Mutating a nanobody against a Bosea glycosyl hydrolase family 30 protein

The target is a glycosyl hydrolase family 30 beta sandwich domain-containing protein from Bosea.

Target sequence, possibly a single domain: MLTGKGYLNLRDGHKTEVSYQFAADYDGHRAGYLHFDTAAFDDISFCRRLIVDCDDGSSVVVAVLNRGDKHLAVTGRVLALPVITD

Starting nanobody, numbered sequentially along the chain: EVQLVESGGGVVQPGGSLRLSCAASGFELKIEMMYWYRQAAGIERELIASINFGGRRYYVKSVKGRFTISRDNSENTMYLQMNSLRAEDTGLYYCAKRNYVIDEDNDDDVRVLLYWGQGTLVTVSS

Backbone model:
Amino acid sequence: MLTGKGYLNLRDGHKTEVSYQFAADYDGHRAGYLHFDTAAFDDISFCRRLIVDCDDGSSVVVAVLNRGDKHLAVTGRVLALPVITD
Amino acid sequence: EVQLVESGGGVVQPGGSLRLSCAASGFELKIEMMYWYRQAAGIERELIASINFGGRRYYVKSVKGRFTISRDNSENTMYLQMNSLRAEDTGLYYCAKRNYVIDEDNDDDVRVLLYWGQGTLVTVSS
């Protein structure tokens, strides 16, 4: 169980603070919940894949499975750390 | 609208010190994963230090113990304190933040890119 504070990157360029709760990691996959007040956002905000920046230094690209009033149920994969190549 | 402006570079003798600044606008540093890179003539830019929004810091081996990354969230500015400078530290120093690009035409492929500043030149020569 991986838990912590994160920022959900919205497609309009803004971020919102979330509390993430992911099940045990296997092969870079994640599944779990992002806890925040979802009522402030239109349904279209969650139709597409989003990125969660986690306080452990990782980032996860997620797809929203379900929306509740206080959480998103999500599944996704950990993004590789950035590497600079010319 | 995102802008990063480095400053504080200059000419210094070996063993000297410099403090670089990275002034950010168009976003909040306190919620970002931020980086310092450098580029010497004829080689690729290399990561040298990073700091995330949780305060976790990373340094490559060649600068660890000599360089310190920090930030002042009230000034929206990141710093690199460079001590015990060596000739091989000469180069153009850049600050960077992550930017994500999602390619919806290619099965929602996600790429991590960086926004860069203009760089500030550090010259260490005797």

All structures and outcomes here are computed predictions, not laboratory measurements.

What happens when the binder's CDR3 changes from aspartate 108 to lysine and valine 112 to tryptophan? The variant is a poorer predicted binder. Asp108 only grazed target Arg49, Val112 had no steady partner, and now no reliable pose emerges. Charge repulsion or added bulk could be responsible.

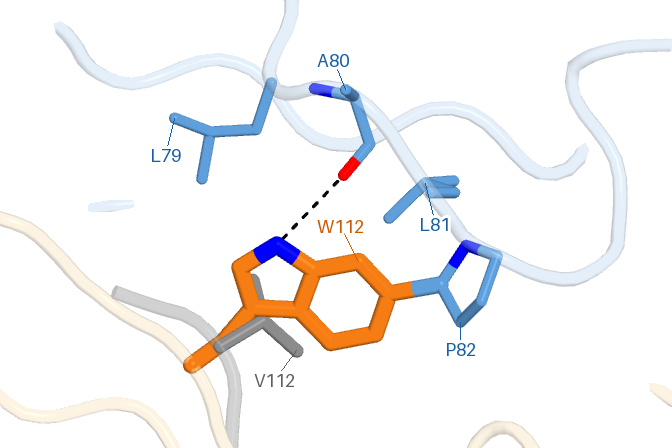
Valine 112 to tryptophan near target Leu79, Ala80, Leu81 and Pro82, with the old side chain gray, the new one orange and target residues blue. Each close-up shows one of several predicted models, with close polar atoms joined by dashes; the text goes by what most predictions agree on, which may be fewer bonds.

Does asparagine 52 to histidine, in CDR2, make a difference? Predicted binding is about the same, so the parent sequence stays. Where Asn52 made only light contact, His52 hydrogen-bonds to the target backbone at Cys54 and Gly57. However, binder Arg56 loses its bond to target Asp56, which may cancel the gain.

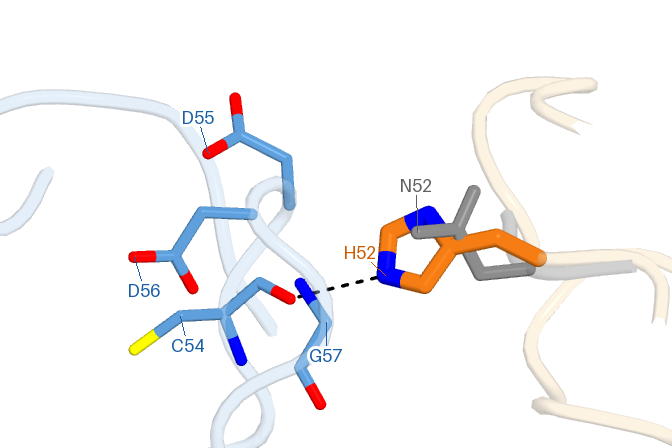
Asparagine 52 to histidine, beside target Cys54 through Gly57.

How does glutamate 32 to leucine in CDR1 fare with tyrosine 100 to arginine in CDR3? The pair is predicted to destabilize the complex greatly, leaving no dependable pose. Glu32 formed a salt bridge with target Lys15. Tyr100 lay against target Asn9, Ile51, Asp53 and Leu79 and hydrogen-bonded to Asp53 and Ser59. Either loss could be costly.

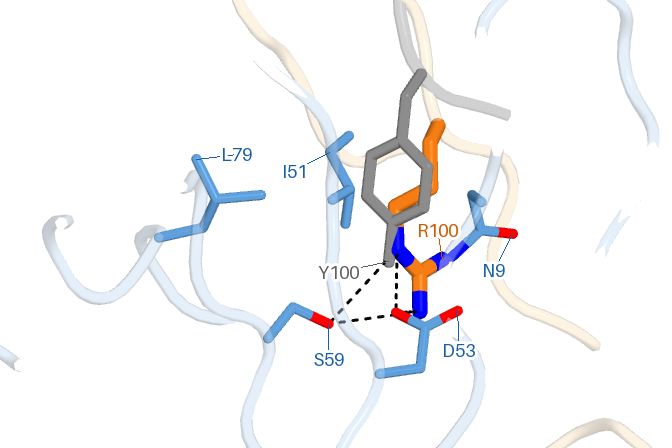
Tyrosine 100 to arginine, among target Asn9, Ile51, Asp53, Ser59 and Leu79.

What follows from isoleucine 31 to tryptophan in CDR1? This is a far poorer predicted binder, with no trustworthy placement. Ile31 rested on the target's strand residues Tyr7 and Lys15, and its backbone hydrogen-bonded to Lys15. The large indole probably disturbs that fit.

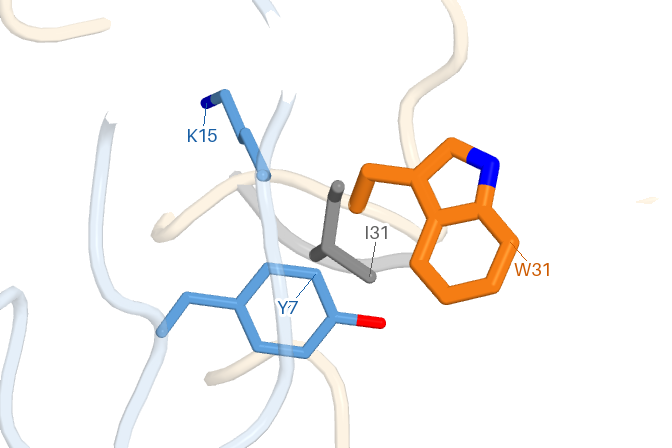
Isoleucine 31 to tryptophan, beside target Tyr7 and Lys15.

What does phenylalanine 53 to tyrosine do in CDR2? It is predicted to destabilize the complex. Phe53 covered target Tyr7, Asp53, Cys54 and Asp55, whereas the variant's pose is uncertain. The added hydroxyl may be hard to accommodate there.

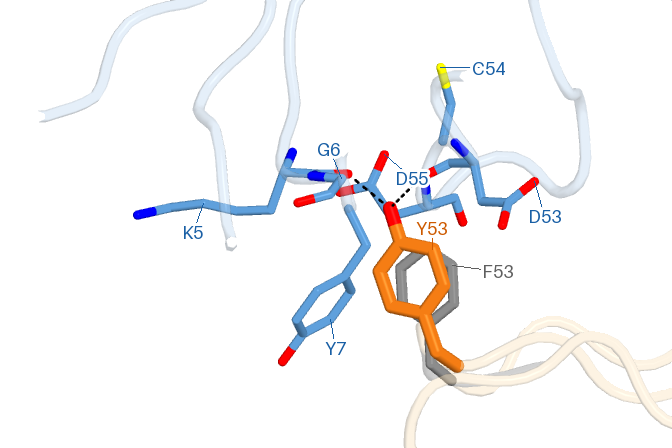
Phenylalanine 53 to tyrosine, near target Lys5 through Tyr7 and Asp53 through Asp55.

And glycine 54 to alanine, next door in CDR2? It gives a better predicted binder, which becomes the parent sequence. Gly54 had no lasting contact, but Ala54 touches target Asp55. Binder Arg56 also settles against target Asp56, and binder Asp107 gains a salt bridge with target Arg11. The methyl group plausibly fills a gap and steadies the loop.

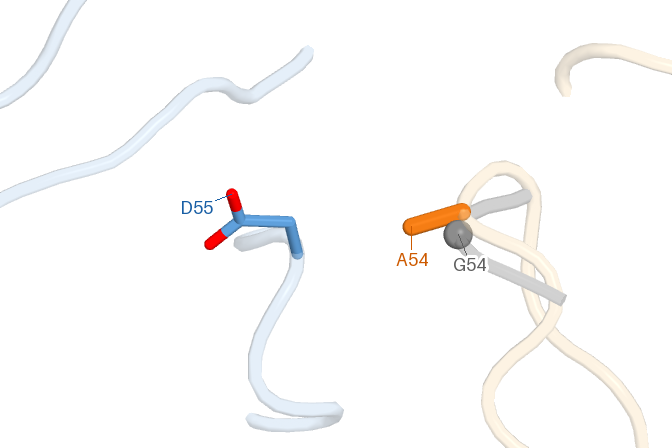
Glycine 54 to alanine, beside target Asp55.

What comes of arginine 98 to leucine with isoleucine 102 to tyrosine, both in CDR3? They are predicted to stabilize the complex, and both are kept. Position 98 trades a hydrogen bond to target Ser59 for nonpolar contact with target Leu81, while Tyr102 meets target Arg11 and Ile51 as isoleucine did. Binder Leu47 and Tyr58 also reach target Ile84. Added hydrophobic burial may explain the gain, though neither mutation is tested alone.

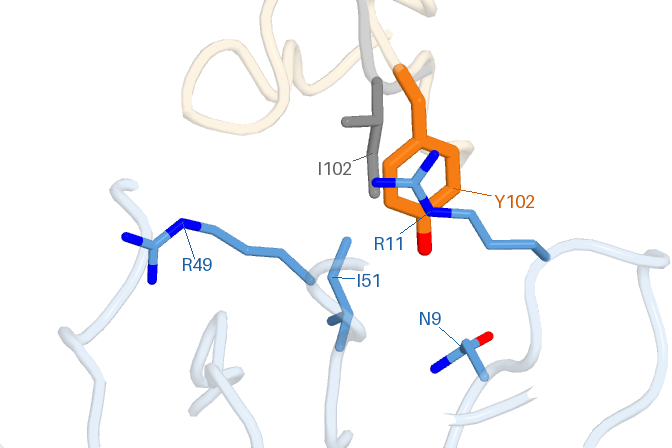
Isoleucine 102 to tyrosine, among target Asn9, Arg11, Arg49 and Ile51.

How does CDR2 respond to phenylalanine 53 to tyrosine, arginine 56 to lysine and tyrosine 59 to arginine? The result is a poorer predicted binder. Tyr53 hydrogen-bonds to the target backbone, but Lys56 only skims target Asp56, Arg59 hardly reaches target Ile84, and binder Tyr58 loses its bond to target Asp56. As Tyr53 also did poorly alone, its bonds may not repay the cost of taking a hydroxyl out of water.

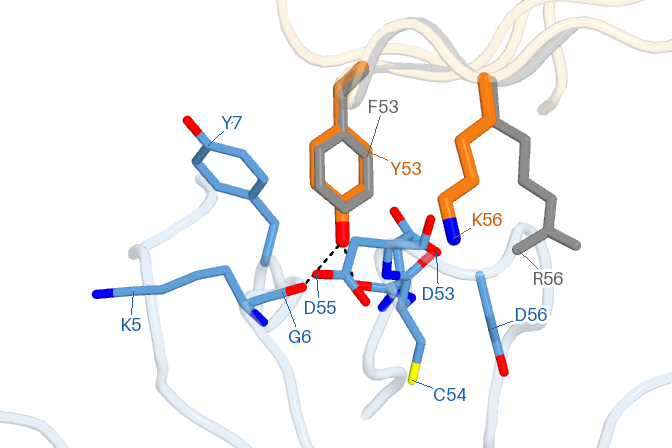
Phenylalanine 53 to tyrosine and arginine 56 to lysine, near target Tyr7 and Asp53 through Asp56.

What about tyrosine 100 to threonine with glutamate 104 to aspartate in CDR3? They are predicted to destabilize the complex. Thr100 still touches target Asn9 and Ile51 but gives up Leu79 and the hydrogen bonds to Asp53 and Ser59. Asp104 merely brushes target Arg48, where Glu104 made a salt bridge. Both side chains seem too short for their former partners.

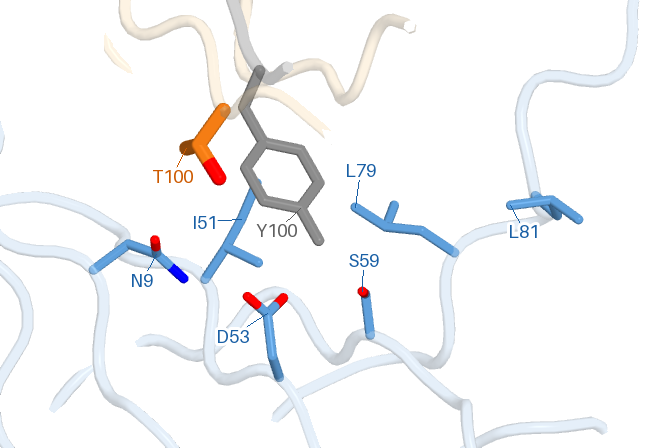
Tyrosine 100 to threonine, among target Asn9, Ile51, Asp53, Ser59 and Leu79.

Where does aspartate 107 to tryptophan, in CDR3, lead? Predicted binding hardly moves, and the mutation is dropped. Salt bridges with target Arg11 and Arg48 give way to an indole resting against Arg48. Aromatic rings pair well with arginine, which may compensate.

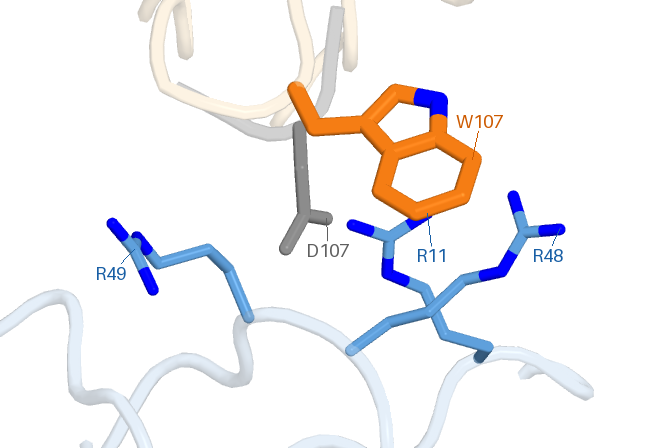
Aspartate 107 to tryptophan, near target Arg11, Arg48 and Arg49.

What is the effect of arginine 56 to histidine in CDR2? The variant is an about equal predicted binder and is not kept. Contact with target Asp56 is exchanged for a hydrogen bond to the backbone of target Asp55, while binder Tyr58 loses its bond to Asp56. The trade appears even.

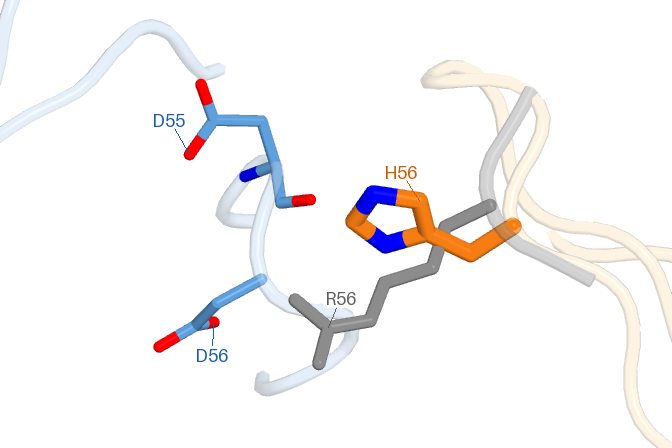
Arginine 56 to histidine, beside target Asp55 and Asp56.

How does tyrosine 35 to alanine, in CDR1, turn out? It is predicted to stabilize the complex and enters the parent sequence. Tyr35 lay on target Pro82, whereas Ala35 meets target Val83. Binder Tyr37 and Ser50 now hydrogen-bond to the target backbone at Pro82 and Val83, respectively. Some other contacts lapse, but the smaller side chain seems to let this target loop settle differently.

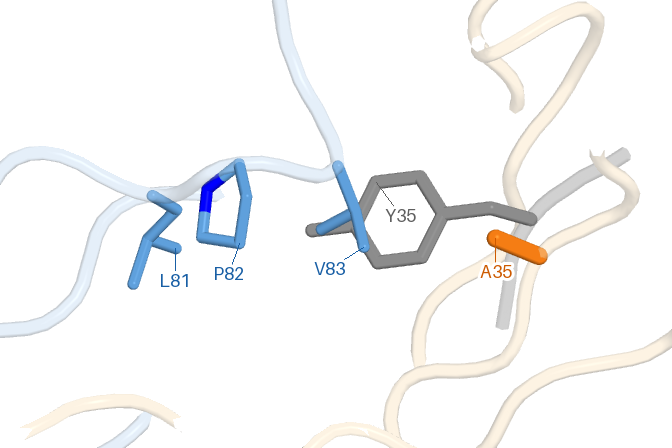
Tyrosine 35 to alanine, beside target Leu81, Pro82 and Val83.

What if CDR3 goes from glutamate 104 to lysine and aspartate 107 to leucine? Predicted stability is roughly unchanged, and the parent sequence stands. Position 104 loses its salt bridge with target Arg48. Leu107, replacing a scarcely engaged aspartate, leans on that arginine and bonds through its backbone to target Arg11, perhaps making up the difference.

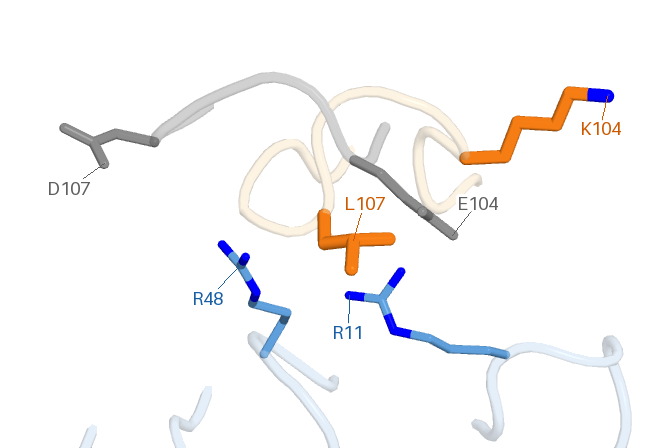
Aspartate 107 to leucine and glutamate 104 to lysine near target Arg11 and Arg48, with the old binder laid onto the new pose.

How do tyrosine 100 to phenylalanine, tyrosine 102 to arginine and valine 110 to leucine combine in CDR3? They make a much poorer predicted binder with no reliable pose. All the replaced residues touched target Ile51. Phe100 lacks the hydroxyl for bonding to target Asp53 and Ser59, and Arg102 would bring positive charge near target Arg11. Both are plausible causes, but neither is isolated.

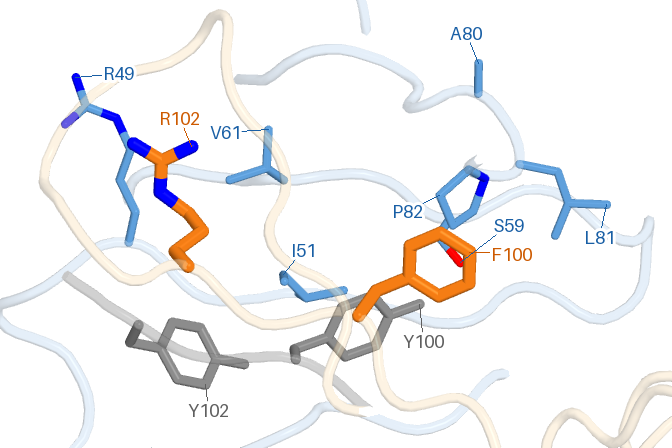
Tyrosine 100 to phenylalanine and tyrosine 102 to arginine, with target Arg49, Ile51, Ser59, Val61 and Leu81.

What results from asparagine 106 to glutamine with valine 110 to phenylalanine in CDR3? Predicted binding stays about level, and neither is retained. Position 106 has no steady partner either way. Phe110 extends beyond target Ile51 to Val61 and Leu79, but binder Tyr102 loses its hold on Ile51, possibly offsetting this.

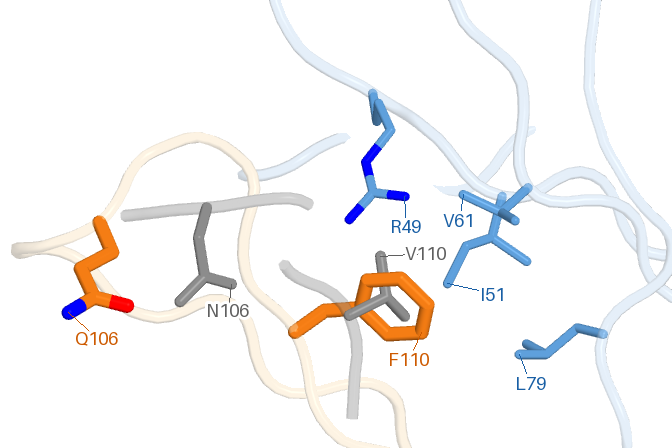
Valine 110 to phenylalanine and asparagine 106 to glutamine, with target Arg49, Ile51, Val61 and Leu79.

What of alanine 35 to tyrosine in CDR1, tyrosine 58 to arginine in CDR2 and tyrosine 102 to isoleucine in CDR3? This variant is a better predicted binder and becomes the parent sequence. Tyr35 returns to target Pro82, now also bonding to its backbone, and Ile102 keeps target Arg11 and Ile51. Arg58 gives up tyrosine's contacts with target Thr85 but hydrogen-bonds to the backbone of target Ile84. No single mutation can be credited, and the best residue at 35 may depend on its neighbours.

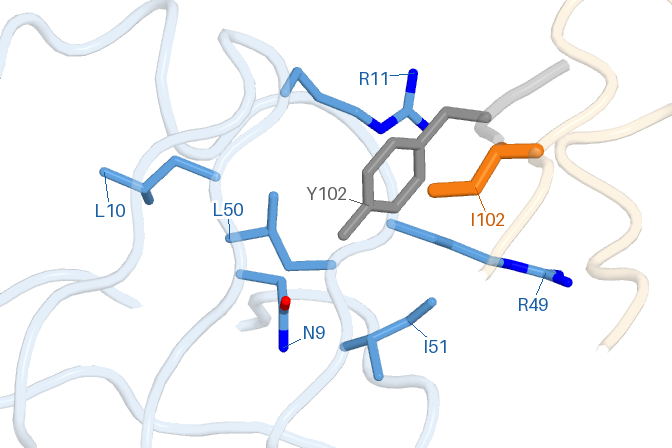
Tyrosine 102 to isoleucine, near target Asn9 through Arg11 and Arg49 through Ile51.

What happens with arginine 56 to lysine in CDR2, plus tyrosine 100 to arginine and aspartate 108 to asparagine in CDR3? The set is predicted to destabilize the complex. Arg100 forms a salt bridge with target Asp53, but loses target Asn9 and Leu79 and sits near the target's positive Lys15. Asn108 forfeits salt bridges with target Arg11 and Arg48. Poorer charge matching and the missing ring probably contribute.

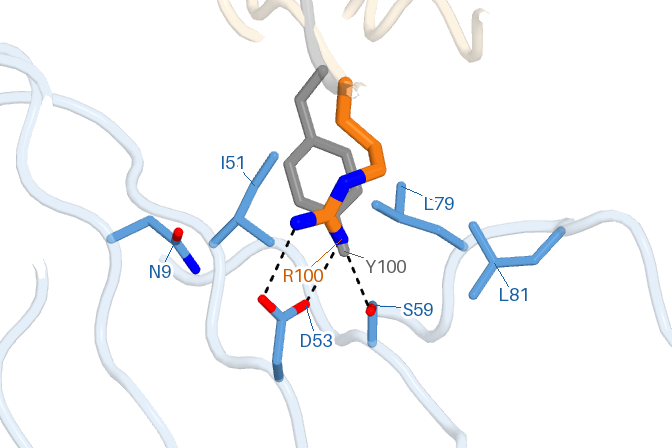
Tyrosine 100 to arginine, among target Asn9, Ile51, Asp53, Ser59 and Leu79.

How does isoleucine 31 to tryptophan, in CDR1, behave in this parent sequence? It yields a poorer predicted binder. Trp31 still touches target Tyr7 and Lys15, but the backbone hydrogen bond to Lys15 disappears, as does binder Glu32's salt bridge. The ring's bulk apparently shifts the loop.

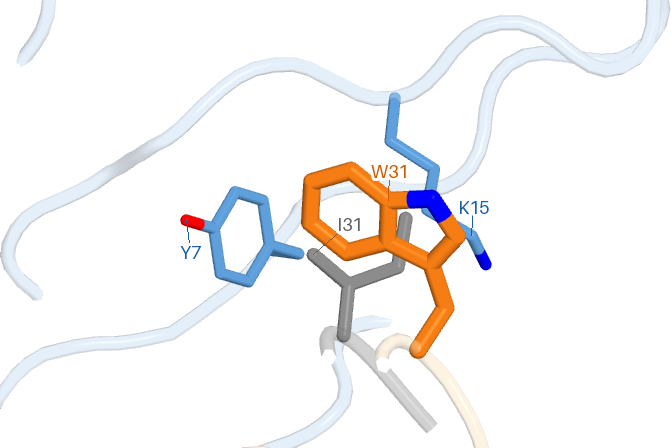
Isoleucine 31 to tryptophan, beside target Tyr7 and Lys15.

What does arginine 56 to lysine, in CDR2, do alone? It is roughly neutral for predicted binding and is not adopted. Lys56 preserves the contact with target Asp56 and the bond to its backbone. This suggests that the earlier variants containing Lys56 suffered mainly from their other mutations.

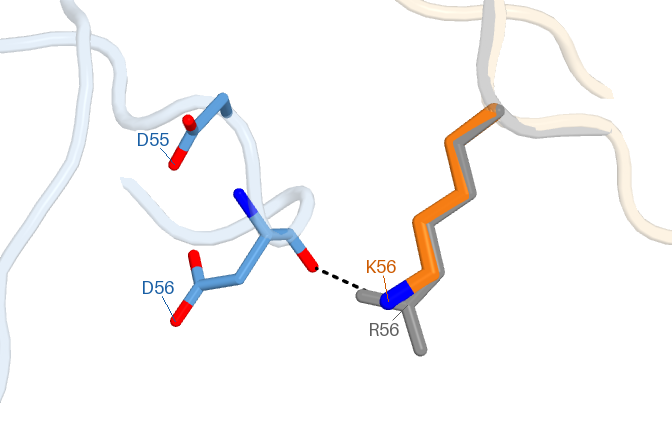
Arginine 56 to lysine, beside target Asp55 and Asp56.

The best design overall carries glycine 54 to alanine, tyrosine 58 to arginine and arginine 98 to leucine. It is a far better predicted binder than the start, with a confidently modelled interface.

Its sequence is: EVQLVESGGGVVQPGGSLRLSCAASGFELKIEMMYWYRQAAGIERELIASINFAGRRRYVKSVKGRFTISRDNSENTMYLQMNSLRAEDTGLYYCAKLNYVIDEDNDDDVRVLLYWGQGTLVTVSS

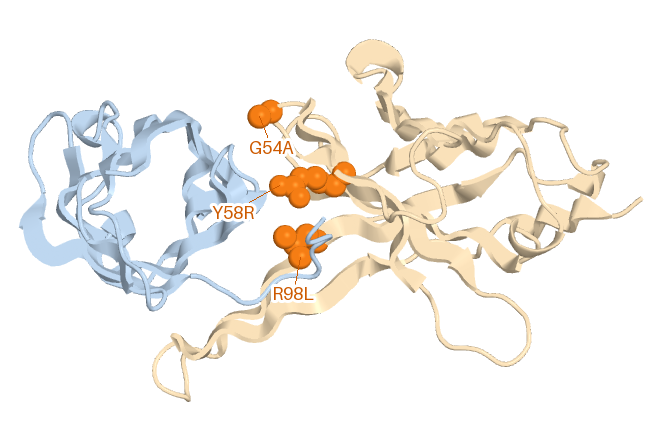
The final complex, with the target pale blue, the binder pale orange and side chains that differ from the start as orange spheres.

Against the target's strands, the predictions favor a binder with Ile31 and acidic Glu32 at target Lys15, a plain aromatic ring at 53 over target Tyr7, and Tyr100, which both covers target Ile51 and bonds to target Asp53 and Ser59. Beside these, they favor a small alanine at binder position 54 against target Asp55, and uncharged, largely hydrophobic side chains at 102 and 110 around target Ile51.

Along the target's loops, the favored design sets binder Tyr35, Leu47, Arg58 and Leu98 against the nonpolar stretch from Leu81 to Ile84, and acidic CDR3 residues opposite target Arg11, Arg48 and Arg49. Binder positions 52, 56, 104 and 107 tolerate some change. The predictions argue against tryptophan at 31 and tyrosine at 53 and, from combined mutations only, against replacing binder Tyr100 or Asp108.